Engineer: The target is a DUF3006 domain-containing protein from Thermotogota.

Target sequence: MSDCEKLLEKIAERFGCKVWVCEKIGKRISHIPGLKAGEERFLPPMVGFEDEKYVVFVQADEMSDQLKDMCEKVIECVRSDRKDRTPPRKGDS

Starting minibinder: QKISISERNGIVWVDIENVKSEKELERLAKRIARKIFLKYGKKVKRVFVFAKNIGIMYDEDGTFESWEKMLN

Structure prediction before any mutation:
């Protein structure tokens, strides 16, 4: 189990929520396989945290500041893990 | 075809069952998002339309001309 998956399970247990991570490519959003934790809720998902490449969705009763901070840490984890596998695409400007 | 729609804080979530391709998802999502933005205007900030693990995000605030161009 990856560190990012372990973090998601910790979030799900601590906050009693369902949490998962999607990758953004333009307007298209795909769930990243394995990056989910917690049981399905009958609540509209909320955005826990997002950046240009990723979004963390949460189904919880409330979105506390602590939960938001943990979702940000998830994205930091995912960016770190995937940057080791993705070539840089920045040019000089 | 089963379509679930919910809203929270200006974000609309649409889940569509039995979508057979990503192209079909895109066509359905554009149609649904257009209707939502036209009906609710600036009260809706974002629409997510999902089929299983794949979705499309729409974050325009409902200029009618923009949505007409996206459907064509």
């Amino acid at each position: 189990m990856s560190d990012c998956e372990k973090l998601l399970e910790k979030i799900a247990e601590r906050f009693g929520c369902k949490v998962w991570v999607c990758e953004k490519i333009g307007k298209r959003i795909s769930h990243i396989p394995g990056l989910k934790a917690g049981e399905e809720r009958f609540l509209p998902p909320m955005v826990g945290f997002e950046d240009e490449k990723y979004v963390v969705f949460v189904q919880a009763d409330e979105m506390s500041d602590q939960l938001k901070d943990m979702c940000e840490k998830v994205i930091e984890c995912v960016r770190s893990d995937r940057k080791d596998r993705t070539p840089p695409r920045k040019g000089d400007s | 075809q089963k379509i679930s729609i919910s809203e929270r804080n200006g974000i609309v979530w649409v889940d569509i069952e039995n979508v057979k391709s990503e192209k079909e998802l895109e066509r359905l999502a554009k149609r649904i998002a257009r209707k939502i933005f036209l009906k609710y205007g600036k009260k809706v900030k974002r629409v997510f339309v999902f089929a299983k693990n794949i979705g499309i995000m729409y974050d325009e605030d409902g200029t009618f001309e923009s949505w007409e161009k996206m459907l064509n």

Analyst: All structures and binding effects here are computed predictions, not measurements.

Engineer: Does Gly55→Gln in the binder push affinity up or down?

Analyst: Down, by prediction. Gly55, in the binder's fourth strand, makes a backbone hydrogen bond with target Ile29. With glutamine, no reliable binding arrangement emerges, perhaps because a side chain crowds the paired strands.

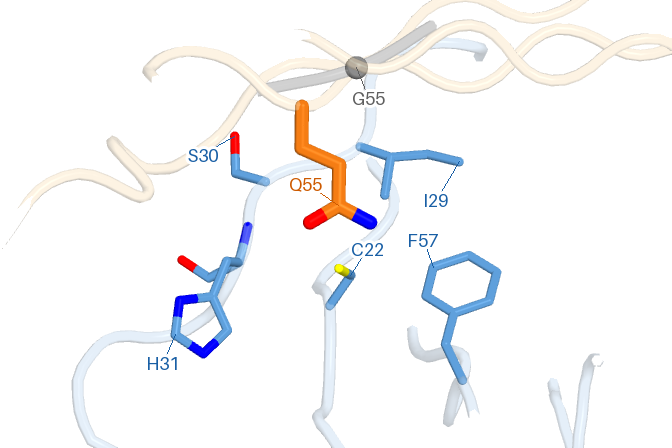
Gly55→Gln overlaid on the earlier pose near target Ile29 and His31, with the old residue gray, the new orange and the target blue. These views use one predicted model apiece and draw its polar contacts as dashes; the discussion ignores those that don't recur across predictions.

Engineer: Rate Met57→Arg as positive, negative, or null for affinity.

Analyst: Negative, the prediction says. On that same strand, Met57 pairs its backbone with target Lys27 and rests against target Ile29. The candidate has no dependable placement; arginine's charge may suit neither neighbor.

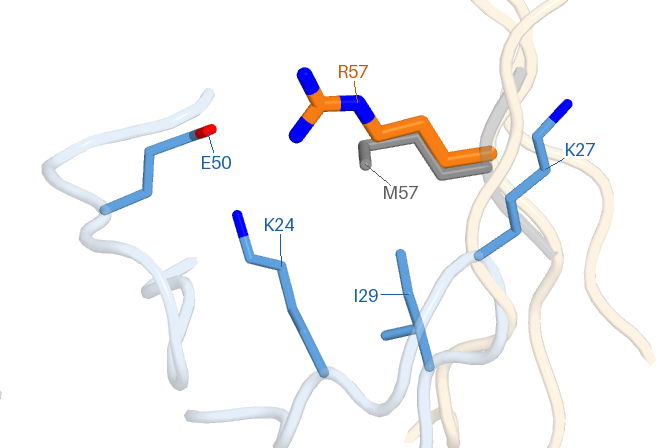
Met57→Arg overlaid on the earlier pose near target Lys24, Lys27 and Ile29.

Engineer: Is combining Phe48→Trp, Asn53→Gln and Met70→Gln neutral for binding?

Analyst: No, it's predicted to be detrimental. Binder Phe48 covers target Ile29, Val47 and Phe57, loop residue Asn53 pairs with target His31, and Met70 has no lasting contact. The docking becomes uncertain. Tryptophan may be too bulky, but no mutation is isolated.

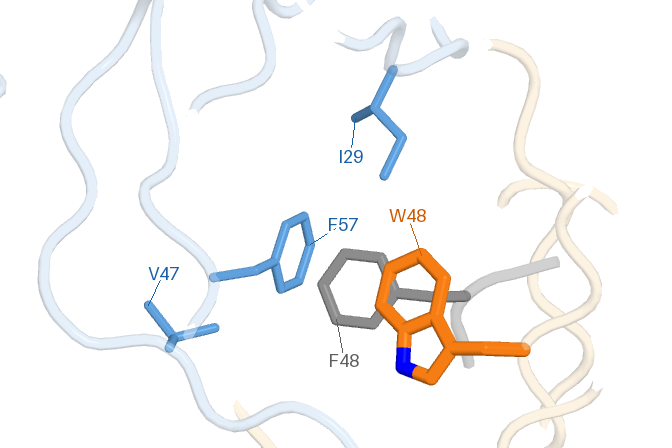
Phe48→Trp beside target Ile29, Val47 and Phe57.

Engineer: Which way does Thr63→Ala move affinity?

Analyst: Up in the model, making this the running best. Neither residue steadily touches the target from the binder's second helix, so the effect seems indirect. Binder Met57 gains packing against target Lys24 and Lys27, and the backbone of binder Gly62 hydrogen-bonds to that Lys27.

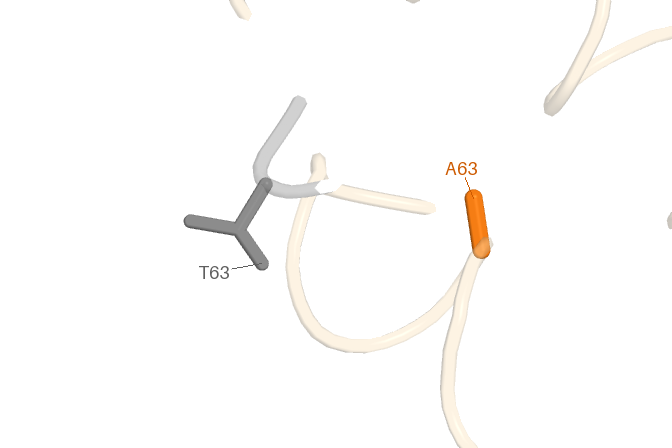
Thr63→Ala, with the earlier binder overlaid on the new pose.

Engineer: With Ala63 kept, how would you rate Phe50→Tyr?

Analyst: Strongly negative, as computed. Phe50, in the binder's third strand, nestles against target Cys22, Ile29 and Phe57. Tyrosine leaves no trustworthy fit, plausibly because this greasy patch offers its hydroxyl no partner.

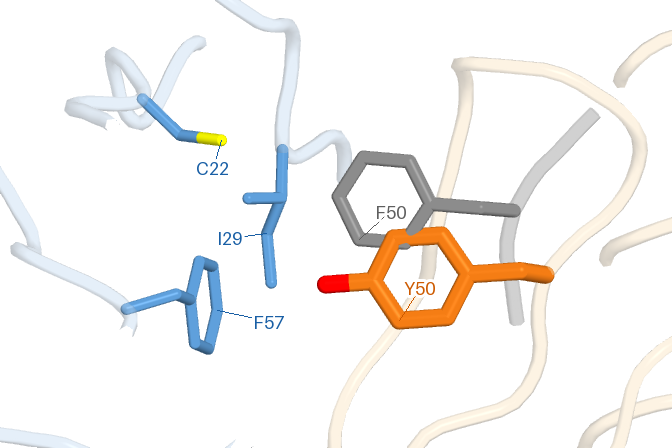
Phe50→Tyr beside target Cys22, Ile29 and Phe57.

Engineer: Are Arg46→Asn, Asn53→Glu and Met57→Ile neutral together?

Analyst: No, they're predicted to be very detrimental. Binder Arg46 forms a salt bridge with target Glu50, which uncharged asparagine cannot replace, while the other two positions pair with the target's backbone. The candidate has no settled arrangement, and the blame can't be divided.

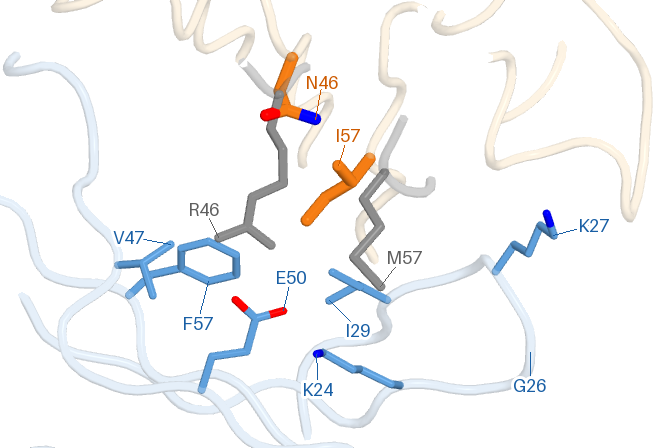
Met57→Ile and Arg46→Asn near target Lys24, Lys27, Ile29 and Glu50.

Engineer: I'd welcome your opinion on whether Ile56→Phe raises or lowers affinity.

Analyst: It raises predicted affinity greatly and becomes the running best. On the fourth strand, isoleucine touches target Lys27, whereas phenylalanine lies against target Arg28, where an aromatic face probably suits the flat, charged group. Binder Glu22 also gains packing on that arginine, and binder Tyr58 on that lysine, although Gly62's hydrogen bond goes.

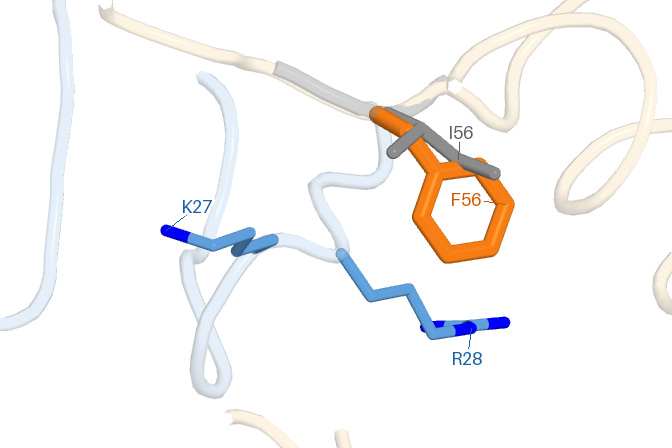
Ile56→Phe beside target Lys27 and Arg28.

Engineer: On top of Phe56, rate Val12→Ala, Trp13→Phe and Trp67→Asp together.

Analyst: Positive in the prediction, so all three join the running best. On the second strand, Phe13 meets target Pro45 and Phe57 as tryptophan does, while the other two positions have no steady contact. Binder Ile11 now reaches target Val47, and binder Phe50 target His31, though binder Arg46 nears the like-charged target Lys24. No single mutation can take the credit.

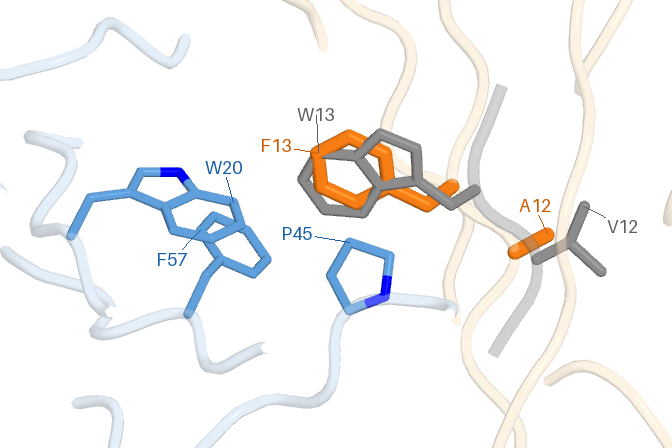
Trp13→Phe and Val12→Ala with target Trp20, Pro45 and Phe57.

Engineer: Is a candidate with Arg46→Asn, Asn53→Thr and Phe56→Trp neutral?

Analyst: No, modelled binding is far worse. Thr53 and Trp56 keep their predecessors' contacts, but Asn46 loses the salt bridge to target Glu50. That loss is a plausible cause, though not an isolated one.

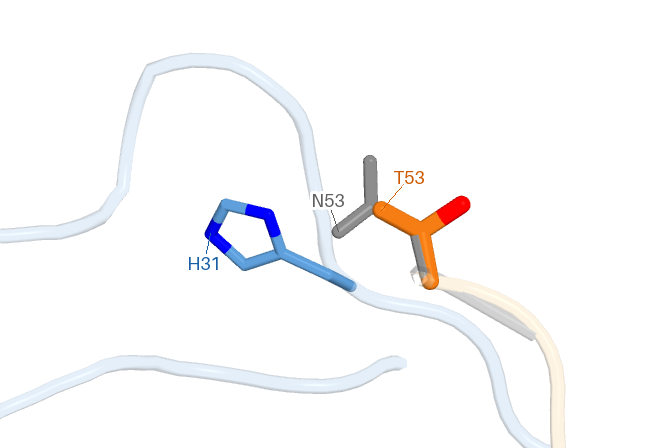
Asn53→Thr beside target His31.

Engineer: Do Arg8→Leu, Ile54→Asp and Met57→Tyr send affinity up or down?

Analyst: Far down, by prediction. Arg8, in the binder's first strand, hydrogen-bonds to the backbone of target Pro44, Ala60 and Asp61, which leucine's side chain cannot do. Ile54 only grazes the target, while Met57 supplies packing and strand pairing. The candidate sits differently, with none of the new residues in steady contact.

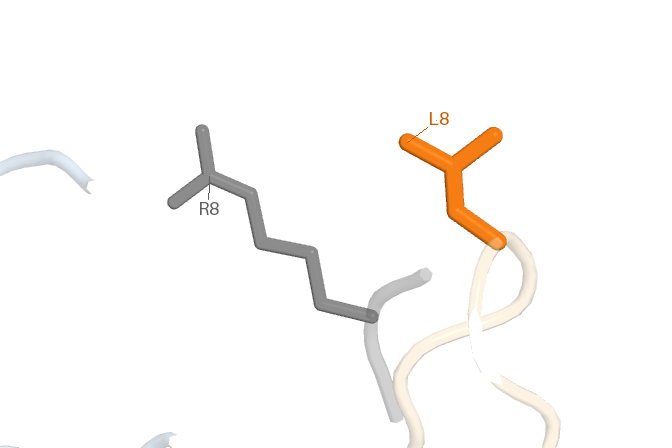
Arg8→Leu, with the earlier binder overlaid on the new pose.

Engineer: Is Glu22→Tyr positive, negative, or null?

Analyst: Negative, in the model. From the binder's first helix, tyrosine still touches target Arg28 but gives up the salt bridge, suggesting that charge matters here. Binder Phe50 also loses target His31.

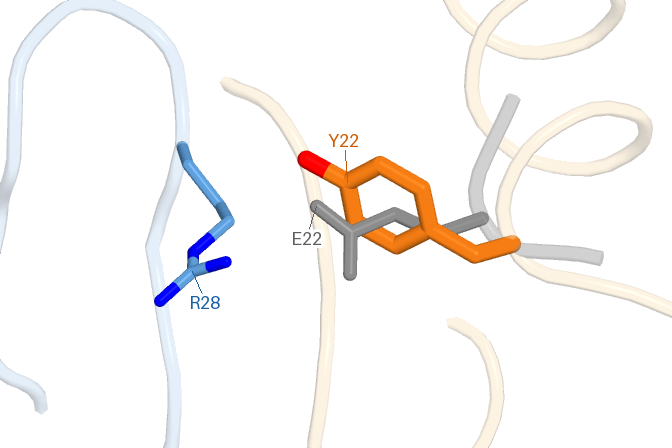
Glu22→Tyr beside target Arg28.

Engineer: Is Gly55→Pro neutral as far as binding goes?

Analyst: No, it's expected to be highly detrimental. Proline lacks the backbone amide hydrogen and distorts strands, so it probably disrupts pairing with target Ile29. No convincing complex emerges.

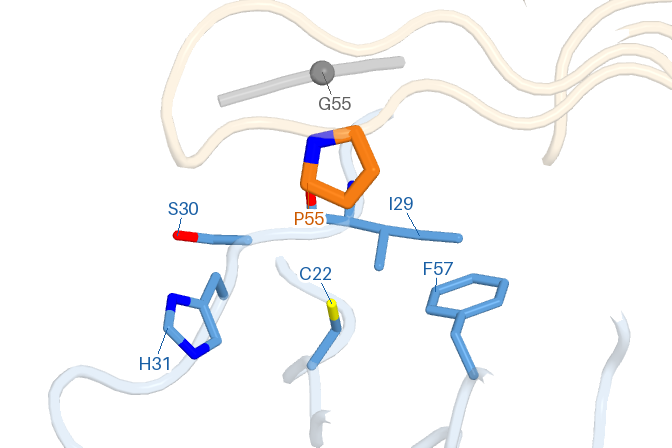
Gly55→Pro near target Ile29, Ser30 and His31.

Engineer: Which way do Phe13→Trp, Phe56→Ile and Phe64→Lys push affinity?

Analyst: Sharply down, as computed. Trp13 adds contact with target Trp20, Ile56 loses target Arg28, and position 64 has no steady contact either way. Binder Glu26 gains a salt bridge to that arginine, but binder Tyr58 loses target Lys27, and Arg8 its hydrogen bond to target Pro44. Given the earlier single mutation, removing Phe56 likely contributes.

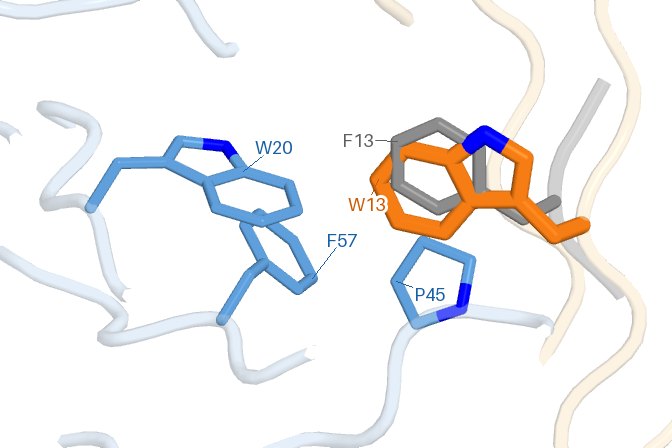
Phe13→Trp beside target Trp20, Pro45 and Phe57.

Engineer: Rate Tyr58→Thr for affinity.

Analyst: Negative, by prediction. This fourth-strand tyrosine leans on target Lys27, and threonine loses that contact, presumably being too short. Binder Phe50 also parts from target His31.

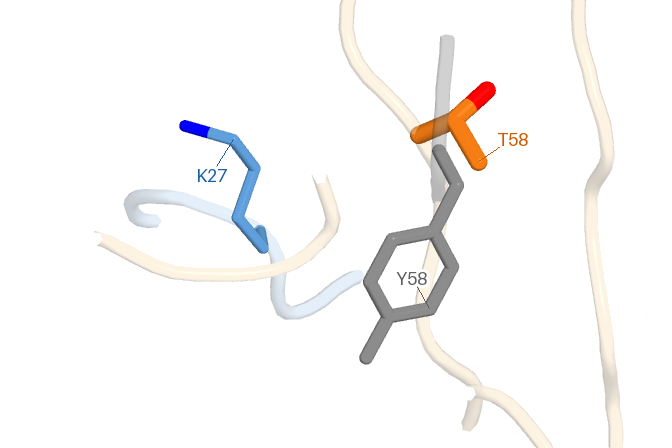
Tyr58→Thr beside target Lys27.

Engineer: Is Lys42→Asp a neutral change?

Analyst: No, predicted binding is much weaker. Neither residue steadily contacts the target from this binder loop. Binder Arg8 loses its hydrogen bond to target Pro44, and Phe50 its contact with target His31, but the contacts don't explain why.

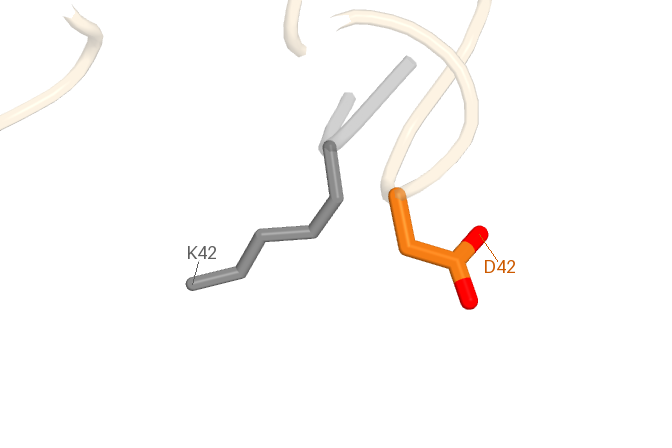
Lys42→Asp, with no target residue close enough to draw.

Engineer: Does Gly55→Ala move affinity up or down?

Analyst: Far down, in the model. The backbone bond to target Ile29 survives, but binder Phe50 loses target Cys22, Ile29 and His31. Even a methyl group seems to prevent a close fit.

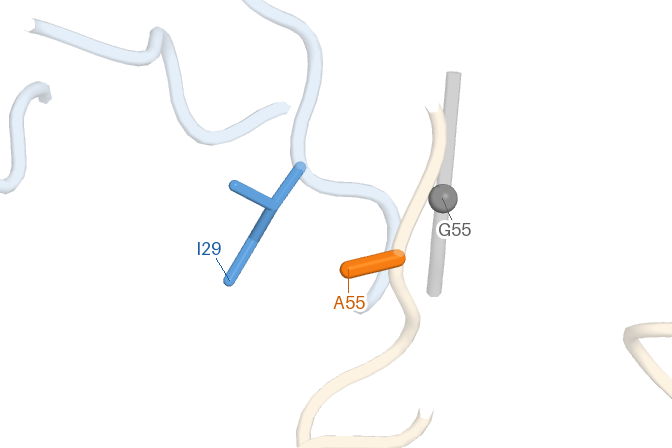
Gly55→Ala beside target Ile29.

Engineer: How would you rate Phe50→Tyr on the current running best?

Analyst: Strongly negative for predicted affinity. Tyrosine keeps target Cys22 and Ile29 but loses target His31 and Phe57, again suggesting that the hydroxyl fits poorly.

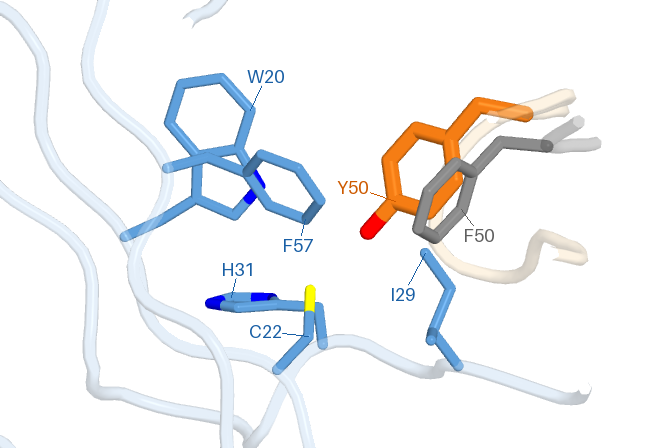
Phe50→Tyr near target Cys22, Ile29, His31 and Phe57.

Engineer: Which design is best overall?

Analyst: The one carrying Val12→Ala, Trp13→Phe, Ile56→Phe, Thr63→Ala and Trp67→Asp. It is predicted to bind far better than the start, with a confidently modelled interface.

Its sequence: QKISISERNGIAFVDIENVKSEKELERLAKRIARKIFLKYGKKVKRVFVFAKNIGFMYDEDGAFESDEKMLN

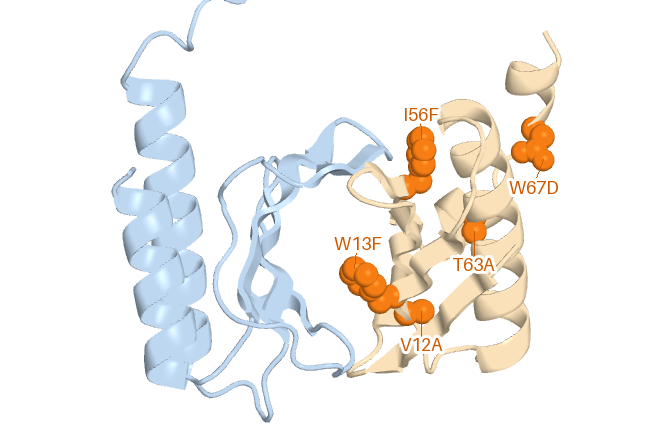
The whole final complex, with the target pale blue, the binder pale orange and the mutated side chains as orange spheres.

Engineer: What does this target want from a binder?

Analyst: The predictions favor backbone pairing from binder positions 53, 55 and 57 to target His31, Ile29 and Lys27, with glycine at 55. Alongside, they favor aromatic Phe56 against target Arg28, with flexible Met57 and aromatic Tyr58 against target Lys27. Nonpolar rings at binder positions 13, 48 and 50 cover the patch around target Ile29, Pro45 and Phe57.

They also favor keeping binder Glu22 opposite target Arg28 and, less certainly because those mutations come in groups, binder Arg46 opposite target Glu50 and binder Arg8 against the target's loop backbones. They argue against glutamine, proline or even alanine at binder position 55, a hydroxyl on the ring at 50, arginine at 57, threonine at 58 and aspartate at 42.